Our target was a pathogenicity locus protein from Oscillospiraceae, or possibly one domain of it, with this sequence: MPALTKAQRAMMSKNKDDLKLTALPGIGPRIGKYLNDVGFYRVGDLKGENAEDLYARNNVIRGFEDDPCFLYVFRMAIYFAEHDVQDPELLQWWRWRRPDEGPQGEKHTEE

The starting design was a minibinder of 85 residues: QSLEEIAEELVKRALEIVEYSKMAVLTLKSPESGIEVTVRLVRLSSGEYLVNVNLSDGRQVIAEAKSRKEIIEKAKEKVRELLSQ

Predicted complex (target, then binder):
Amino acid sequence: MPALTKAQRAMMSKNKDDLKLTALPGIGPRIGKYLNDVGFYRVGDLKGENAEDLYARNNVIRGFEDDPCFLYVFRMAIYFAEHDVQDPELLQWWRWRRPDEGPQGEKHTEE
Amino acid sequence: QSLEEIAEELVKRALEIVEYSKMAVLTLKSPESGIEVTVRLVRLSSGEYLVNVNLSDGRQVIAEAKSRKEIIEKAKEKVRELLSQ
């Protein structure tokens, strides 16, 4: 049976890491620019990052709290970067909303 | 009070606020120029501080540092540089 060389395995892994961020579903030029503005240019740059930190950096750079969909996209992008095999349903950025982040958000109690 | 001094005061106040909040947002208007200075400051999960100092005339600076003392100094320095242009 043919075996992949060390160089061939490294090249396969590097191909994903070298993808532009706009290659990801839901990342168009606008979101791609936002990630560039916070220091990330290729998929591999996202490995080990924290989505909440990326969102906070984006909001500080923009000067206001941005649409939370950017947080969801950042979570998806980090998932993609950190996994060699992805569940296709998890390449849909809206699935990265947590239950308390929806339109009504977390319920506030005065008690 | 100069714009640089307003920015420094707001950064210092923002640092107190982020002990209890995810982000501090503070605005003061300069009585001399009418320019509003807005400071937005966060503490990242790494423990670092990130700050934006925005002027209502469209100018802004961004600074990042590991400590309270450093973020104050970097913000002052960047505002001073911005105002000297």

The site centered on a target helix running from about E52 to R62, and on the loop after it. The binder laid a sheet across this helix. Its V42, L50 and I62 covered a nonpolar patch made of target A56, V60 and I61, while its L44 lay against target D53 and R57. Around them, binder S45 hydrogen-bonded to target D53, binder E64 formed a salt bridge with target R57, and binder N52 and R40 hydrogen-bonded to the target backbone at V60 and G63, respectively.

All the structures and binding changes here were computed, and none was confirmed by measurement. Each candidate was made by mutating the best binder so far, which I'll call the parent.

We begin with Y20H/L26W, which in the model appeared to enhance binding. Neither position, one in a loop and one in the first strand, held a steady target contact before or after. The new contact came from binder M23, which settled against target N59. The contacts don't really explain the gain, and neither mutation can claim it alone. This candidate became the parent.

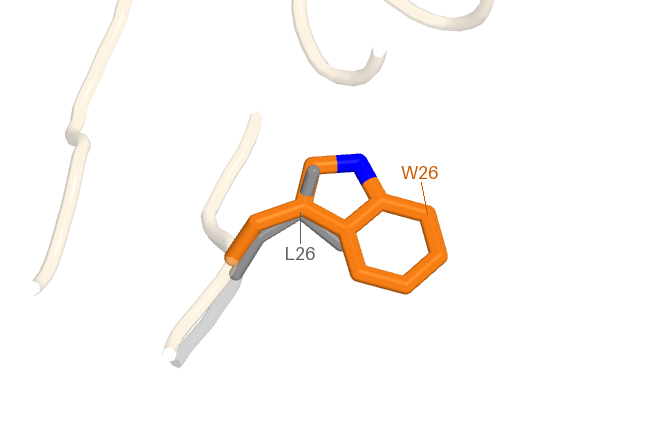
The binder's L26W mutation, with the old side chain in gray and the new one in orange; target residues are blue in these close-ups, but here none is near enough to draw. Each close-up shows one of several predicted models, with close polar atoms joined by dashes; a bond that most other predictions lack is treated as absent in the text.

With L28R, recognition of the target was predicted to continue about unaltered. On the first strand, the leucine had no lasting partner, whereas the arginine formed a salt bridge with E110 in the target's acidic tail. Binder W26 also came to rest on target T109 and E110. An exposed charge pair competes with water, which may be why it brought no clear benefit. The parent stayed as it was.

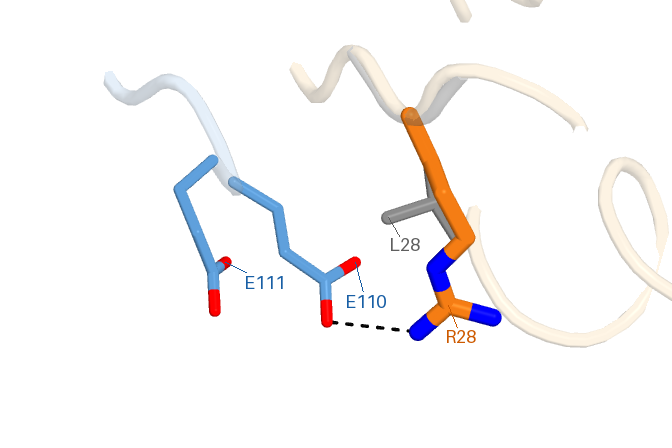
L28R beside target E110 and E111, with the old binder laid onto the new pose.

For S21Y/V51Y, the computed change in binding was a decrease. Binder S21, on the first strand, had only grazed target E52, and the tyrosine lay against target G105 and E106 instead. Position 51, on the third strand, remained at the fringe of target V60. Meanwhile the binder shifted, and its N52 lost both its hydrogen bond and its packing with V60. The added bulk may have traded a central contact for peripheral ones, and the pair was dropped.

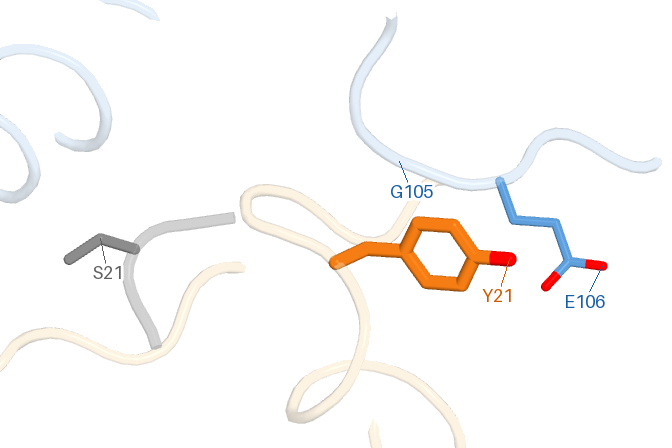
S21Y with target G105 and E106, the old binder superimposed on the new pose.

For the M23P/R40I/I62V candidate, predicted affinity fell relative to the parent. Binder M23 had rested on target N59, V60 and F64, but proline only brushed N59 and E65. On the second strand, isoleucine at 40 lay against target G63 and F64 without arginine's hydrogen bond. The pose moved, and position 62 on the fourth strand switched from target I61 to V60. Proline generally suits strands poorly, but we can't separate that from the other changes. None was kept.

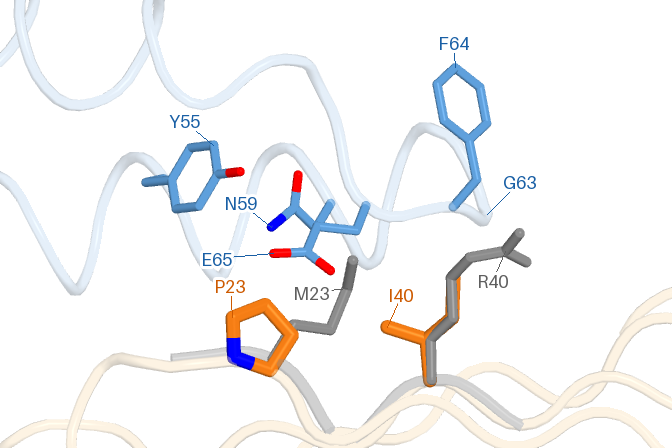
R40I and M23P among target Y55, N59, G63, F64 and E65, with the old binder laid onto the new pose.

In comparison to the parent, the binder carrying L44K/I62G showed a large loss of predicted affinity. It could not be placed reliably on the target, so we have only the old contacts to reason from. Lysine put a positive charge where leucine had lain against target D53 and R57, and glycine removed the side chain that covered target I61. Either could have undermined the interface, and the parent was retained.

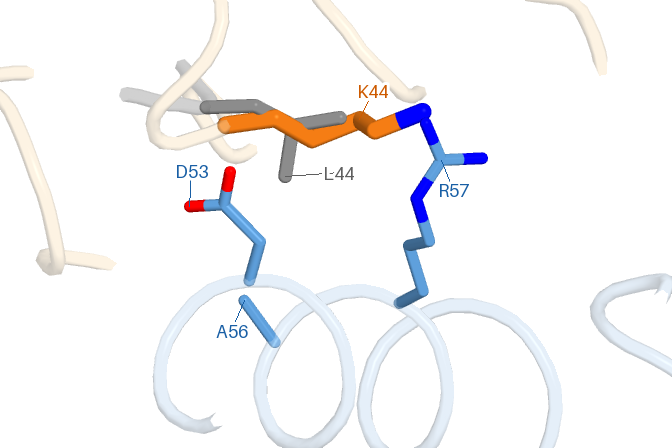
L44K near target D53, A56 and R57, with the candidate laid onto the parent's pose.

So, L44R alone versus the parent: the candidate was predicted to bind more weakly, and it too was set aside. Again there was no trustworthy pose. You might expect a positive residue at this second-strand position to pair with target D53, but target R57 sat there as well. My inference is that leucine fitted the nonpolar portions of both side chains better than a long, charged residue could.

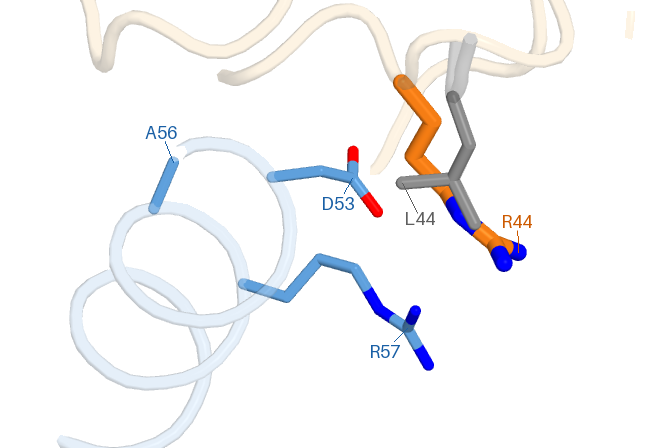
L44R with target D53, A56 and R57.

Next to be modeled was Q60H, and it appeared to leave binding essentially unaffected. The glutamine, on the fourth strand, had just skimmed target I61, and the histidine had no persistent contact. There seemed to be little at stake in this exchange, and it was not carried forward.

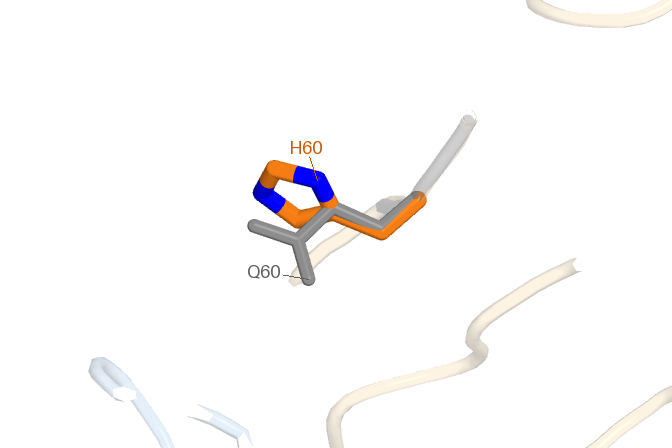
Q60H with the old binder laid onto the new pose and no target residue close enough to draw.

When L28R/V42A/L50V was made, predicted recognition of the target improved greatly. Two central side chains, on the second and third strands, became smaller. Alanine at 42 kept target A56 but gave up V60, while valine at 50 still covered target R57 and V60. The binder shifted, bringing its S21 against target E52 and its W26 against target E110, which the new arginine only grazed.

Since L28R alone had made little difference, the smaller residues plausibly let the sheet seat better on the helix, though the arginine may have helped in this setting. All three mutations went into the new parent.

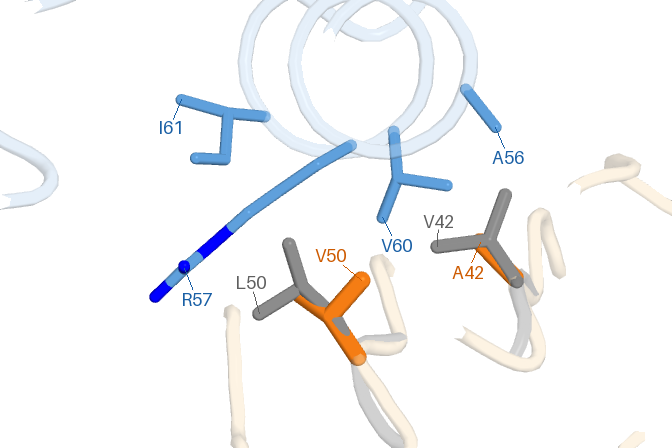
L50V and V42A facing target A56, R57, V60 and I61, with the old binder laid onto the new pose.

The computed change in binding for R40Q/L41F was a decrease. Glutamine at 40 lay against target V60 and G63, but lost arginine's hydrogen bond to G63 and its contact with target F64. Its neighbor at 41 hardly reached V60 as either leucine or phenylalanine. Binder A42 also came away from target A56. New contacts, from binder M23 to target F64 and from binder N52 to the backbone of target I61, apparently did not compensate, so the parent stood.

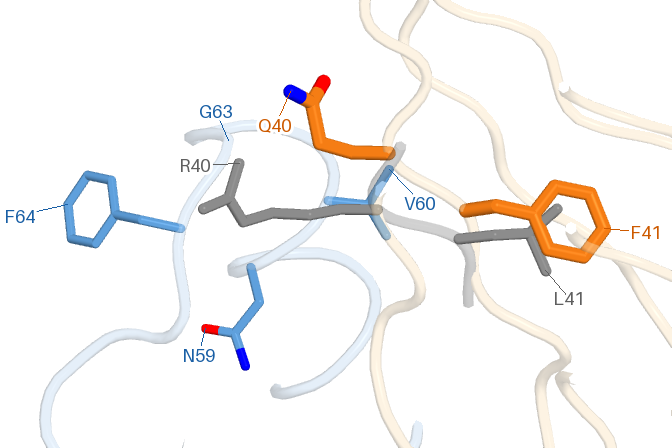
R40Q and L41F with target N59, V60, G63 and F64.

For the I17T/R40K/R43I candidate, expected affinity fell sharply. In the binder's first helix, I17 had leaned on target H108, and threonine lost that contact. Position 43, on the second strand, lost its faint touch on target D53. Lysine preserved the charge at 40 but made only glancing contacts, with no hydrogen bond to target G63. That suggests arginine's broad, flat end offered something beyond charge, although the other mutations may share the blame. All three were discarded.

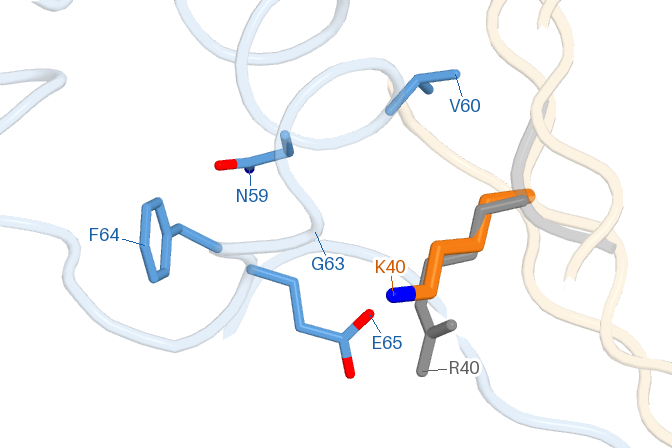
R40K with target N59, V60, G63, F64 and E65.

Compared with the parent, the binder carrying W26H/R28K/L44P showed a loss of modeled affinity. The tryptophan had rested on target H108 and E110, and the arginine had lightly touched E110, but neither replacement held on to the tail. Proline at 44 lost target R57 and scarcely reached D53, and it may also have disturbed the strand. Contacts thinned in two regions at once, and the candidate was not kept.

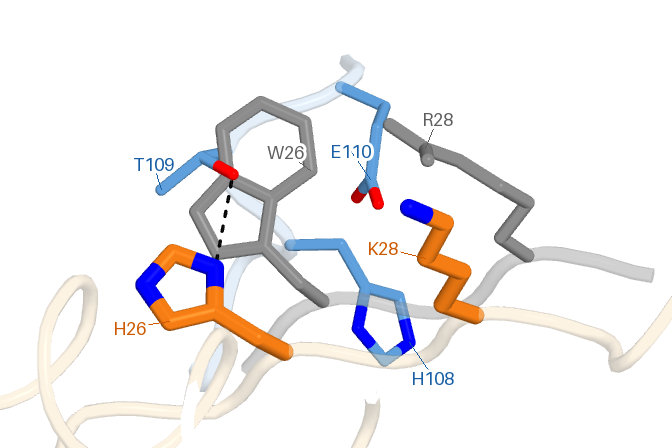
W26H and R28K alongside target H108, T109 and E110.

Then M23N versus the parent: the candidate was predicted to bind more tightly. Methionine on the first strand had lain across target N59 and V60, whereas the shorter asparagine hydrogen-bonded to the backbone of target A56. Binder R40 gained contact with target V60, and binder W26 left target E110. Here a single mutation earned the credit, probably because a well-placed polar group suited this spot better than a flexible, greasy one. This became the parent.

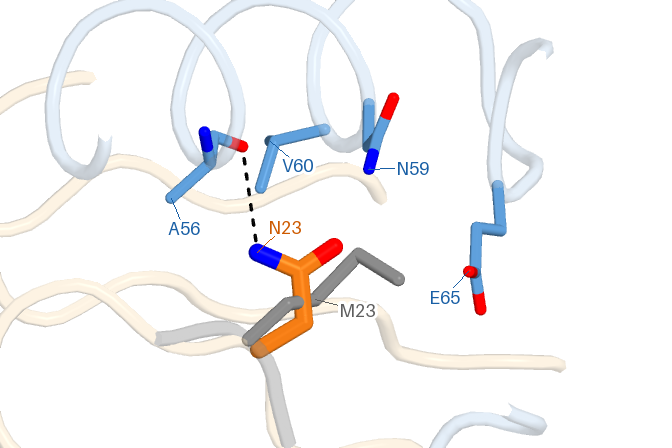
M23N with target A56, N59, V60 and E65.

Modeling W26Q/R40K/A42T suggested severely impaired binding, and it gave no dependable pose. In the parent, W26 now lay against target T109 and E111, and A42 against target A56. Binder R40 spanned target V60, G63 and F64 and formed a salt bridge with target E106. The mutations thus struck contacts with the tail, helix and loop together. Threonine might have crowded the space where alanine fitted, but no single cause could be isolated, and the parent remained.

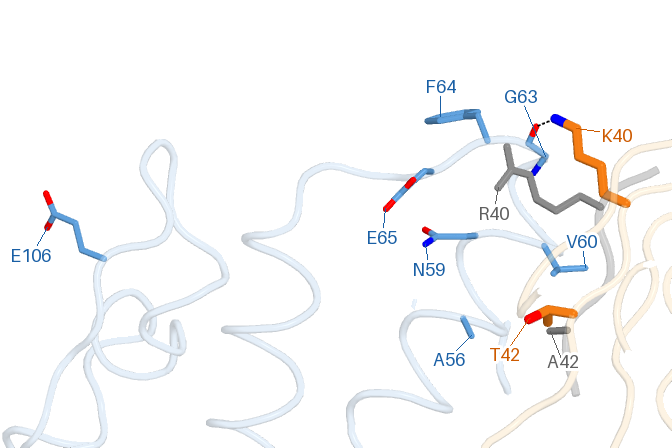
R40K and A42T with target residues including A56, V60, G63, F64 and E106.

With T27Y, recognition of the target was expected to stay much the same. Binder T27, on the first strand, had shared a backbone-to-backbone hydrogen bond with target T109. Tyrosine also hydrogen-bonded to T109 and lay against it, while binder W26 regained target E110. As with L28R alone, extra contact with the tail brought no clear reward, and the mutation was left behind.

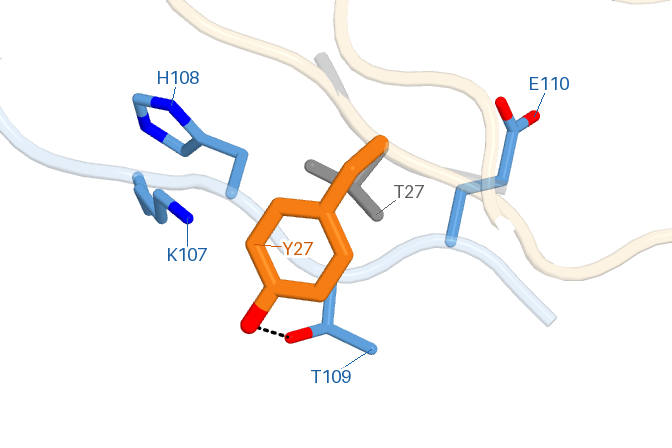
T27Y beside target K107, H108, T109 and E110.

For R13K/R28L/R40E, the computed change in binding was a large decrease, with no reliable placement on the target. In the parent, both R13 on the first helix and R28 formed salt bridges with target E111. Lysine might have preserved one, but leucine could not preserve the other, and glutamate at 40 reversed the charge facing target E106. A poorer match to this acidic stretch is a reasonable explanation. The candidate was dropped.

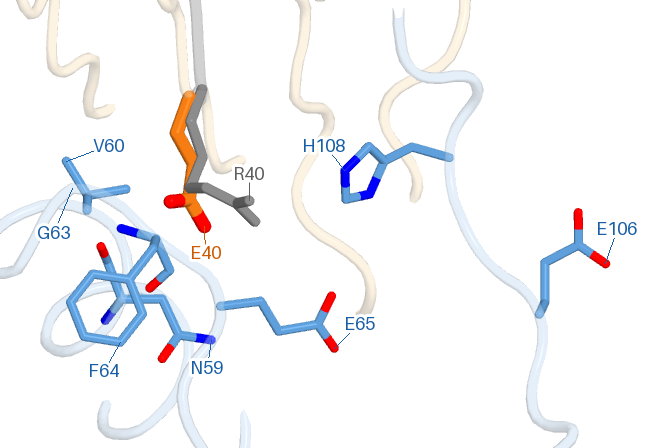
R40E with target residues including V60, G63, F64, E65 and E106.

For the R28E/L44Y/E48K candidate, predicted affinity fell far below the parent's, and again the pose was uncertain. Glutamate at 28 replaced a partner of target E111 with a like charge. Lysine at 48, on the third strand, put a positive charge where glutamate had grazed target R57. Tyrosine at 44 brought a bulky ring to leucine's place against target D53 and R57. Repulsion and crowding could both have contributed, and none of these mutations was kept.

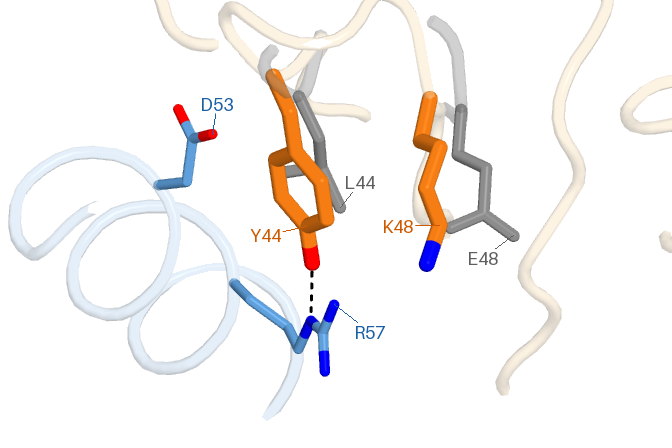
L44Y and E48K with target D53 and R57.

The best design overall therefore carried Y20H/M23N/L26W/L28R/V42A/L50V. It had a confidently modeled interface and was predicted to bind far better than the starting design. Here is its sequence: QSLEEIAEELVKRALEIVEHSKNAVWTRKSPESGIEVTVRLARLSSGEYVVNVNLSDGRQVIAEAKSRKEIIEKAKEKVRELLSQ

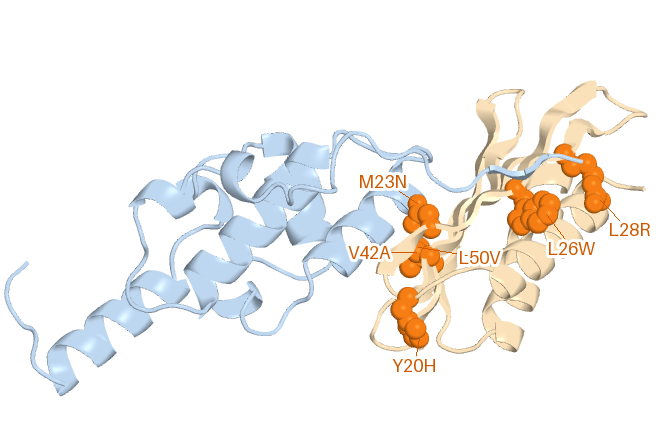
The whole final complex, with the target in pale blue, the binder in pale orange and the side chains that differ from the start as orange spheres.

So what did this target want from a binder? The predictions favored a sheet with compact nonpolar side chains over the target helix: binder A42 on target A56, and binder V50 on target R57 and V60, a pair that was only tested together. Binder L44 and I62 extended that packing. Around it, they favored polar groups able to reach the target backbone, most clearly asparagine at 23, alongside the retained N52. Binder S21 and S45 hydrogen-bonded to target D53, and binder E64 paired with target R57.

They also favored arginine at 40, spanning target V60, G63, F64 and E106. Every candidate that replaced it fared worse, though each carried other mutations too. Toward the acidic tail, the preferred design offered W26, R13 and R28, but simply adding contacts there was not enough.

The predictions argued most directly against arginine at 44. With less certainty, because the mutations came in groups, they argued against proline or glycine in the contacting strands, extra bulk near the center of the sheet, and acidic side chains facing the target's glutamates.